# Side-chain swaps in a minibinder against a putative nickel-responsive regulator

The starting design is a 76-residue minibinder whose first two helices are joined by a short loop around positions 21 to 24. Modelling finds no reliable placement for it on its target, a putative nickel-responsive regulator from Planctomycetota. The structures are models, and every effect on binding is a prediction drawn from them.

Target sequence: MGVVRFSVSLEGELLDQFNRYCSEQRFATRSEAVRQLLRERLTTHAWHSDCRDAAGTLTLVYDHHRPMLRDQLMELQHQHNDLVVSTLHAHLTHDICLEVILLRGPAGRLQQLAAQLRGLKGIFKGELVMAAADEATLAQTHSHRHETEDGSHAATAHHHEHGRDQARARGTRNSHPHE

Starting binder: GREKEIFKKELKEFAKLVRRMNLTEKTKLALLRNFYEAFQRLFGVDGDDQEKYYEMFAEILANFIKEEKKRRRRRR

Computed backbone of the complex, before any changes:
């Protein structure tokens, strides 16, 4: 497949930032930098919505004292409980919480969940890092069984459980009439 | 101080959770490294403390690999 050319128009400030990035990363040319950024972004994008199984670590840093945030975190994880393997919770300070969520499932769903969690008001930082979830070949016999994970997570925090009223209304791809 | 104790404790707990997953050793090690790298980024660990964090991570990783080899020998 051959090389093709295209051009873009950028704001001056963005171009300055891009030039600094190229210098810091020691790219030989801007074209090389653009190709690498596109390849990385499109590879990440290609993880979404496909059948590829992934394992992920989602790390969140957030405000401990924001009451609705903890309820929102719990609700989103509950809505996607098939993806959440375990959660670790630690207090970095009396004001700041660290939460590490171990995830497994289709990469697109992990990315969607991570984006939803990062988008909550009060999340200071959030980072998802994924790896292909290759199962051990010797476990092909499917001796693994569904097993209930016992015990509380790292924190002893007990939250009032919110019943699911109508929080399930979402824009699933369903056979809706065309507009 | 307290960040180092939290790092060590939480990475040890995280390693226990990862070990129970039905994943290859390669994937399990990647998850442990991701925890370490995310923690480093979030706390902004500088050079004065960086070696201590590497030592704690390396110790936990070495133990994880050692235990995985024991499990592999017993299961074949």
């Amino acid at each position: 497949m051959g090389v093709v050319r295209f051009s873009v128009s950028l704001e001056g400030e963005l171009l300055d930032q891009f030039n600094r990035y190229c210098s810091e990363q020691r790219f030989a040319t801007r074209s090389e930098a653009v190709r690498q950024l596109l390849r990385e972004r499109l590879t990440t994008h290609a993880w979404h919505s496909d059948c590829r199984d992934a394992a992920g670590t989602l790390t969140l840093v957030y405000d401990h004292h924001r009451p609705m945030l903890r309820d929102q975190l719990m609700e989103l994880q509950h809505q996607h409980n098939d993806l959440v393997v375990s959660t670790l919770h630690a207090h970095l300070t009396h004001d700041i919480c660290l939460e590490v969520i171990l995830l497994r499932g289709p990469a697109g769903r992990l990315q969607q969940l991570a984006a939803q969690l990062r988008g909550l008001k009060g999340i200071f930082k959030g980072e998802l890092v994924m790896a292909a979830a290759d199962e051990a070949t010797l476990a092909q016999t499917h001796s693994h069984r569904h097993e209930t994970e016992d015990g509380s997570h790292a924190a002893t925090a007990h939250h009032h459980e919110h019943g699911r009223d109508q929080a399930r209304a979402r824009g699933t791809r369903n056979s809706h009439p065309h507009e | 101080g307290r960040e180092k104790e939290i790092f060590k404790k939480e990475l040890k707990e995280f390693a226990k959770l990862v070990r129970r997953m039905n994943l290859t050793e390669k994937t399990k090690l990647a998850l442990l490294r991701n925890f370490y790298e995310a923690f480093q980024r979030l706390f902004g660990v500088d050079g004065d403390d960086q070696e201590k964090y590497y030592e704690m991570f390396a110790e936990i990783l070495a133990n994880f690999i050692k235990e995985e080899k024991k499990r592999r020998r017993r299961r074949r």

Each variant is built on and compared with the working design, the best one up to that point. Swaps always refer to binder residues.

## The connecting loop and its flanking helices

L23I is predicted to make little difference to binding. In the model, the branched loop residue only grazes target R104 and E135, offering little to hold the binder in place. The starting sequence remains the working design.

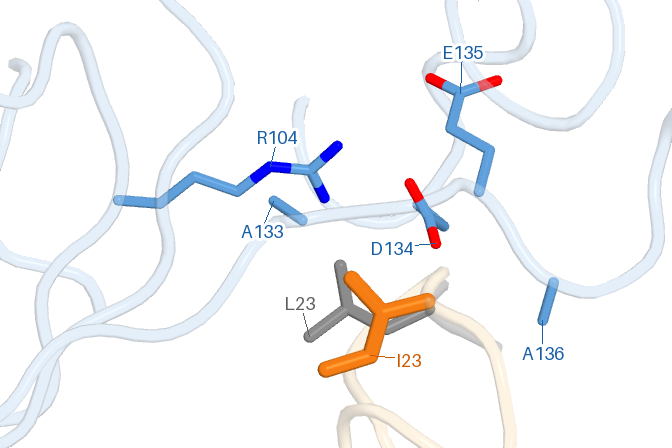
L23I near target R104 and A133 to A136, with the old side chain gray, the new one orange and target residues blue. Each close-up shows one of several predicted models, with close polar atoms joined by dashes; the text follows the consensus of the predictions, so the two can differ.

As a result of E13Y/L23W, predicted affinity is neither gained nor lost. Y13, in the first helix, rests on target L88, while W23 lies against target A55, L102 and R104. Both rings find surface to cover, but the contacts do not explain why this brings no benefit. Neither swap is kept.

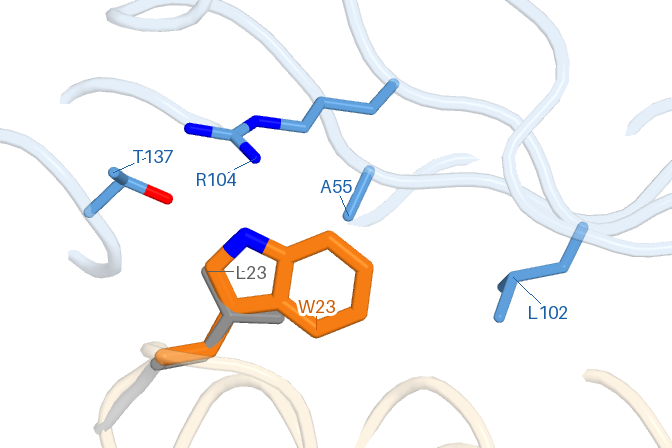
L23W with target A55, L102, R104 and T137.

Computed affinity following I6L/T24I turns out about the same. The swaps rearrange an aliphatic side chain in the first helix and remove a hydroxyl from the loop. The binder still has no dependable placement, and the pair is dropped.

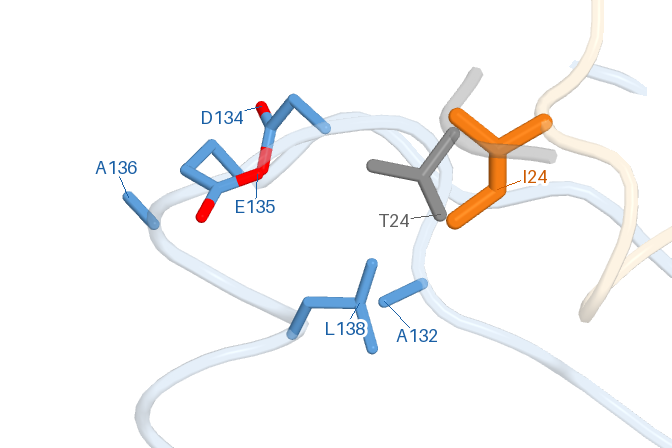
T24I with target A132, D134, E135, A136 and L138.

With L31T/F43Y in place, the target is predicted to be engaged less well than by the working design. Both swaps add a hydroxyl at a hydrophobic position in the second helix, which could make burial more costly. Without a settled complex this is conjecture, and the variant is discarded.

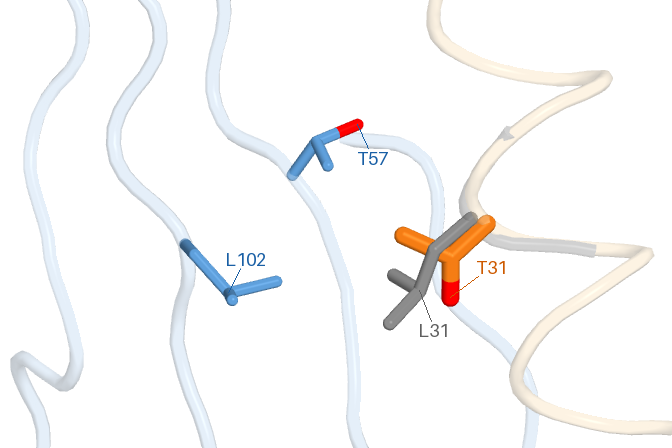
L31T with target T57 and L102.

Relative to the working design, E10K/L23I is expected to bind about the same. K10, a charge reversal in the first helix, hydrogen-bonds to the backbone of target H89 and touches A90, while I23 leans on target R104. These contacts bring no clear advantage, so the starting sequence stays.

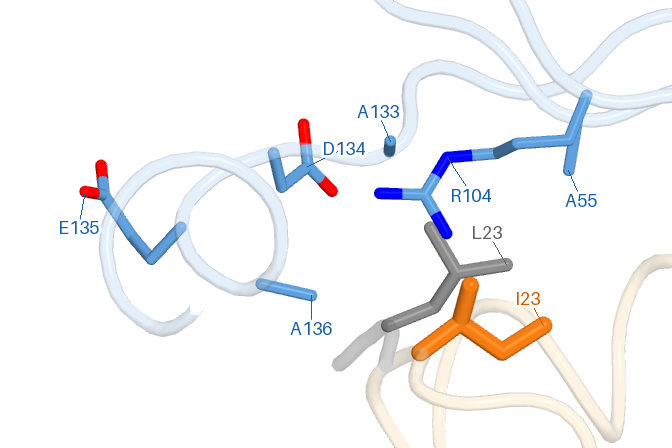
L23I with target A55, R104 and A133 to A136.

N34D/F39I is predicted to impair binding. In the second helix, a neutral amide becomes a charged carboxylate and an aromatic ring gives way to a smaller branched group. Neither design docks convincingly, so contacts cannot account for the decline. Both swaps are left behind.

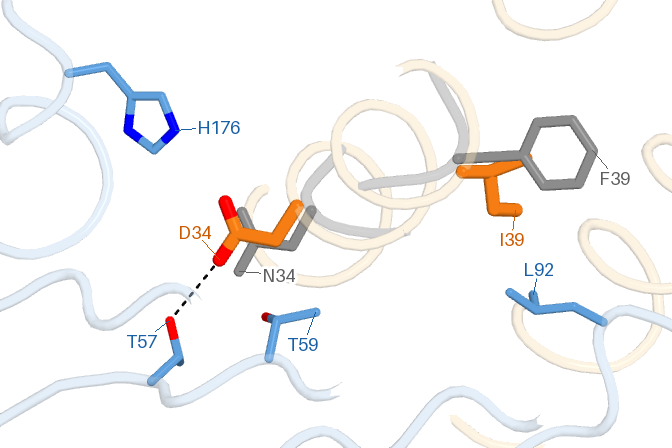
N34D/F39I with target T57, T59, L92 and H176.

## The target's strands and adjoining loop

As a result of T24S/L42V, predicted affinity is gained. The binder now takes a defined position across the target's strands. S24 nestles against D134 in a target loop and hydrogen-bonds to its backbone, partly through its own main chain. V42, in the second helix, contacts target V61 and forms a backbone hydrogen bond with target K125.

Each swap trims a side chain while preserving its character, which may let the main chains approach more closely, although the credit cannot be divided. This variant becomes the working design.

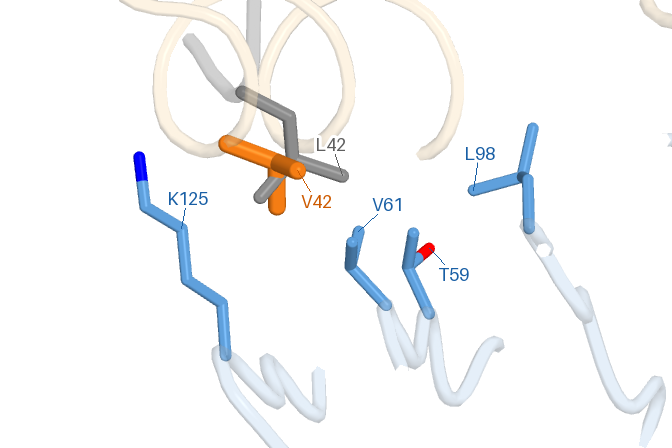
L42V with target T59, V61, L98 and K125.

Computed affinity following I6F/A38H turns out lower. In the working design, I6 lies against target L92 and A38 against target E127. With rings at both positions the placement becomes uncertain, plausibly because one or both crowd a close fit. The swaps are not retained.

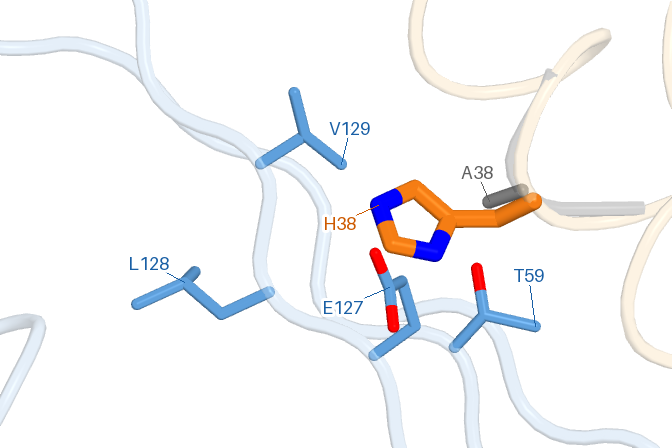
A38H with target T59, E127, L128 and V129.

With N22T/V42S in place, the modelled binder engages the target less well than the working design does. Loop residue N22 had a backbone hydrogen bond to target R104, and V42 supplied nonpolar contact with target V61. The variant no longer docks reliably. Serine may be too small and polar to replace valine, or branched threonine may disturb the loop. Neither is adopted.

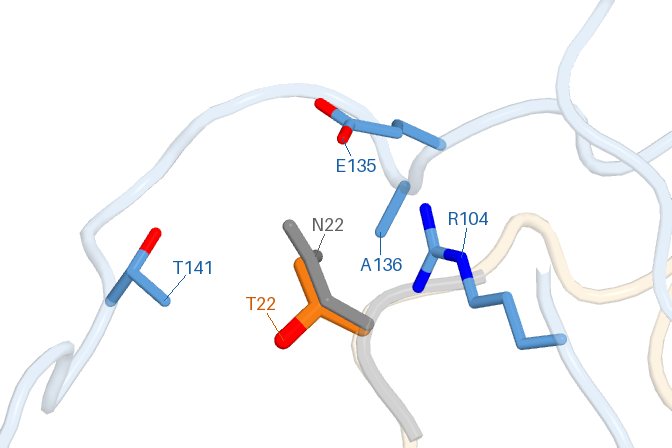
N22T with target R104, E135, A136 and T141.

Relative to the working design, I6E/S24K is predicted to bind worse. Glutamate puts a charge where isoleucine met hydrophobic target L92, and lysine replaces the compact serine that fitted against the backbone of target D134. Either could explain why the complex loses definition, and any attraction between K24 and that aspartate apparently fails to compensate. The working design stands.

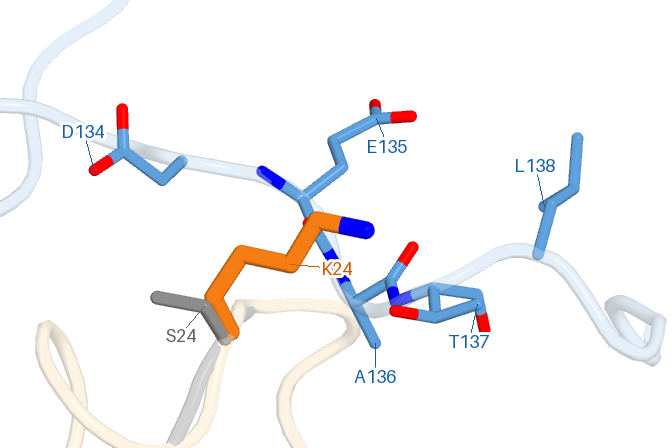
S24K with target D134, E135, A136, T137 and L138.

## The first helix and loop over the target's sheet

F14L is predicted to improve binding by a large margin. F14, in the first helix, touched target T57, L88, V100 and L102; leucine keeps all of these except V100. The binder shifts, and its second helix settles differently. N34 gains a hydrogen bond to the backbone of target M130, A38 meets target V129, and V42 trades target V61 for T59.

Because this swap is made alone, the gain belongs to it. The likely reason is that the ring propped the binder in a less favorable position, whereas leucine covers the same hydrophobic patch with less bulk. F14L joins the working design.

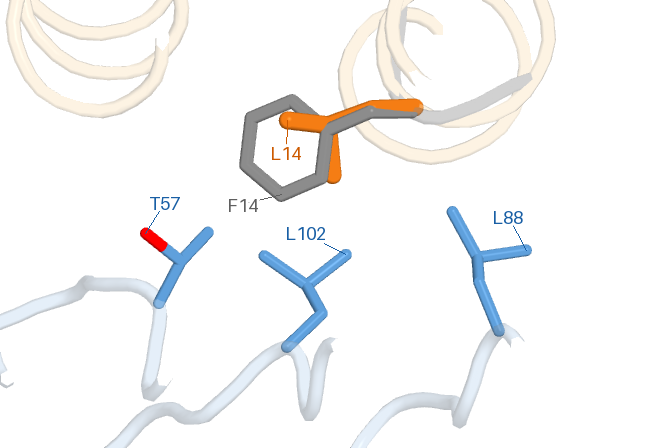
F14L with target T57, L88 and L102.

As a result of L23P, much of the predicted affinity is lost. L23 rested on target A133, but proline only brushes target A131. The binder moves, making some new contacts while losing those of E13 with target L88 and L14 with target T57, along with the backbone bond between N22 and target R104. Isoleucine and tryptophan were tolerated here in the starting background, which suggests that proline's constrained backbone is the problem. Leucine stays.

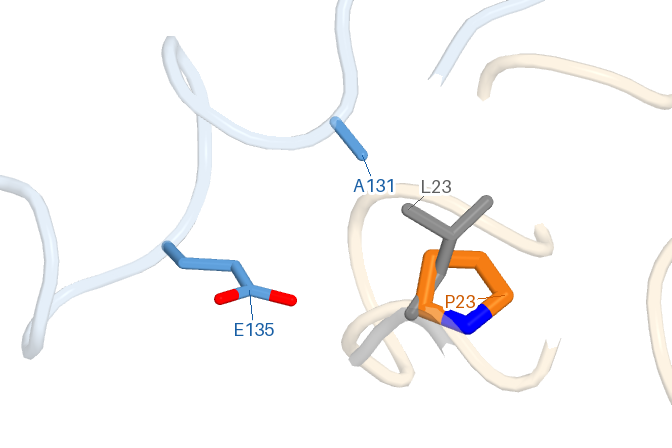
L23P with target A131 and E135.

Computed affinity following L17Y/M21Y turns out far lower. L17, in the first helix, lay on target S86 and L88, and loop residue M21 on target L102 and R104. The variant has no trustworthy placement. Rigid, hydroxyl-bearing rings may fit this surface poorly where flexible nonpolar chains could adapt, though neither swap is tested alone. The pair is rejected.

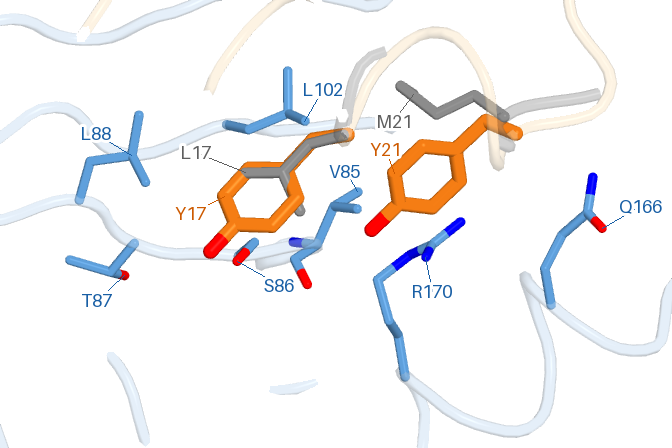
L17Y/M21Y with target V85 to L88, L102, Q166 and R170.

## The second helix and adjoining segments

With T27G/F35Y in place, the target is predicted to be engaged far less well than by the working design. T27 hydrogen-bonded to the backbone of target D134, whereas glycine merely skims target A131. Y35 keeps the contact that F35 had with target V100 and adds L98, but the binder shifts and S24 also lets go of target D134.

Losing the threonine hydroxyl may release this anchor, and glycine tends to weaken helices. The tyrosine hydroxyl could also be unwelcome among nonpolar residues. Neither swap is carried forward.

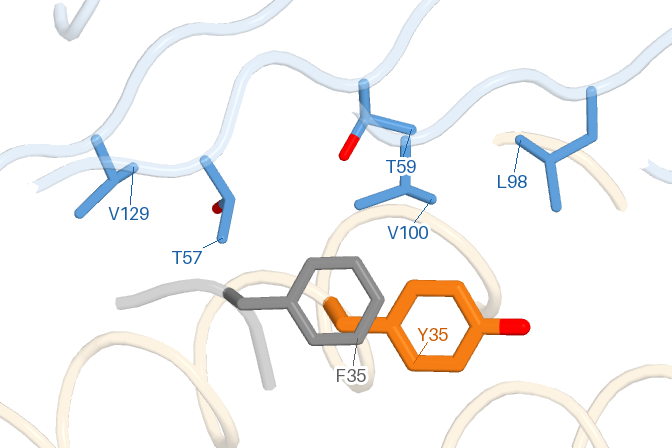
F35Y with target T57, T59, L98, V100 and V129.

Relative to the working design, S24A/A38W is expected to bind much worse. Alanine lacks the serine hydroxyl, and position 24 loses its bonds to target D134, retaining only a glancing contact with A133. W38 spreads over target T59, V61, L98 and E127, where alanine had sat on V129.

Despite this broader footprint, the displaced binder loses the hydrogen bonds from T27 and N34 to the target backbone, and L14 leaves target T57. Tryptophan may act as a wedge, consistent with the histidine variant, but the loss of serine could matter as much. The working design is unchanged.

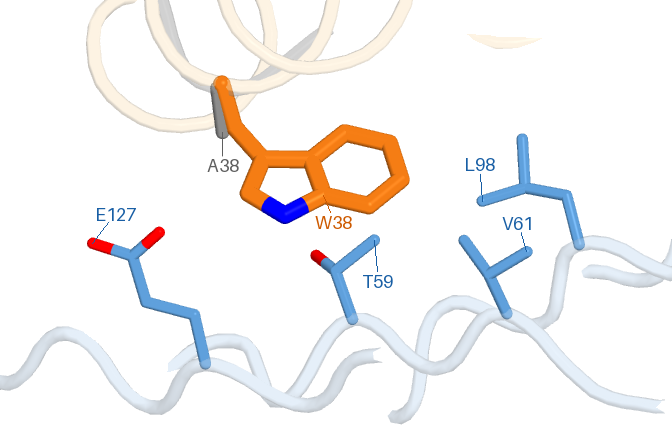
A38W with target T59, V61, L98 and E127.

V42I/G44D is predicted to improve binding. The binder shifts, yet I42 preserves valine's contacts with target T59, K125 and E127, including the backbone bond to K125. In the loop after the second helix, G44 had no lasting contact, while D44 forms a salt bridge with target K125. That charge pairing is a plausible source of the gain, though the slightly larger isoleucine may also fill its site better. Both swaps enter the working design.

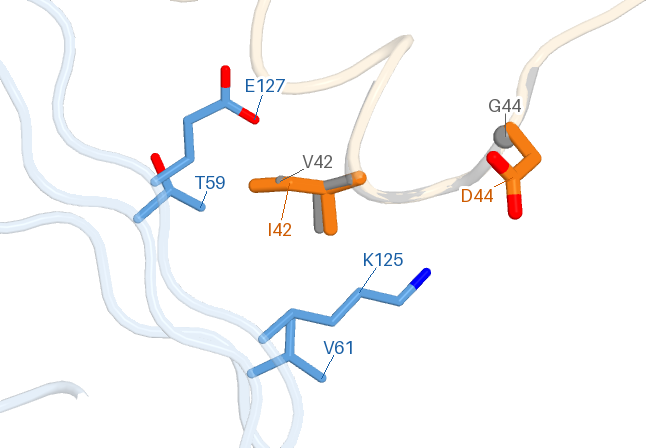
V42I/G44D with target T59, V61, K125 and E127.

As a result of L29V/R76Q, predicted affinity is essentially neither gained nor lost. The binder's placement changes, but neither position 29 in the second helix nor position 76 at the C terminus holds a persistent target contact before or after. This fits the neutral result, and the swaps are not kept.

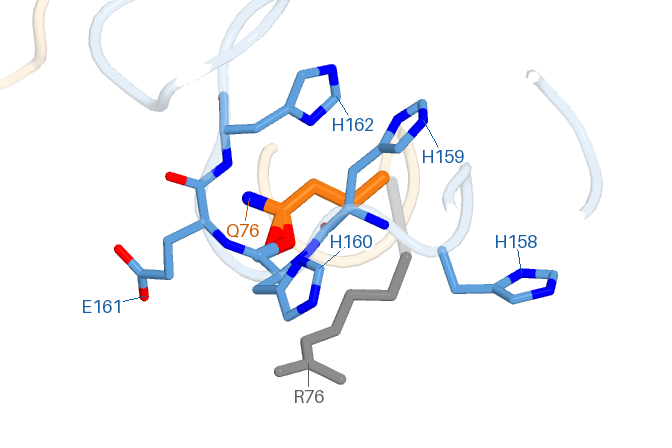
R76Q with target H158, H159, H160, E161 and H162.

## The assembled interface

The best design overall differs from the start by F14L/T24S/L42I/G44D. It is predicted to bind far better than the starting design, with a confidently modelled interface.

Final binder: GREKEIFKKELKELAKLVRRMNLSEKTKLALLRNFYEAFQRIFDVDGDDQEKYYEMFAEILANFIKEEKKRRRRRR

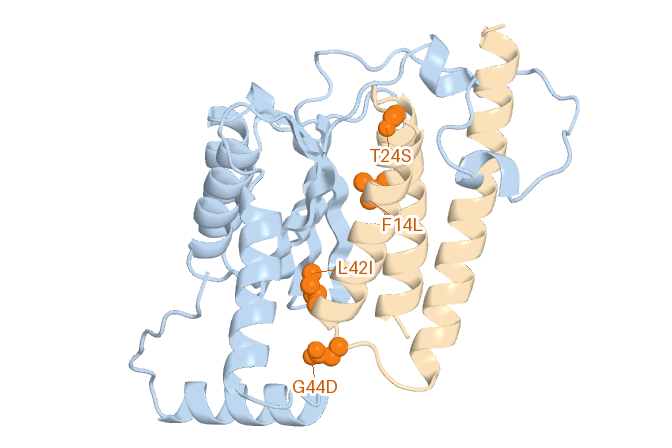
The whole final complex, with the target pale blue, the binder pale orange and side chains that differ from the start shown as orange spheres.

The predictions favor a binder that covers the target's strands with nonpolar side chains of moderate size. Binder L14, L17, V18 and M21 span the patch around target T57, L88 and L102, and position 14 gives the clearest lesson, with leucine preferred over phenylalanine. Binder I6 and F43 cover target L92, while L31 meets target A55 and G56, and F35 meets V100. A small residue at 38 and a branched aliphatic one at 42 appear to suit the surface around target T59, E127 and V129.

Polar anchors complete the modelled fit. Small hydroxyl-bearing residues, S24 and T27, bond to the target backbone around D134, while N34 reaches the backbone of target M130 and R2 that of target H91 and L92. Complementary charges pair binder R41 with target E127 and binder D44 with target K125.

The predictions argue against proline at 23. Less certainly, because the swaps came in pairs, they also disfavor rings at 6, 17, 21 and 38, a charge at 6, added hydroxyls at 31, 35, 42 and 43, and removal of the hydroxyls at 24 and 27. On this target, extra side-chain contact seems worthwhile only when it leaves the backbone hydrogen bonds intact.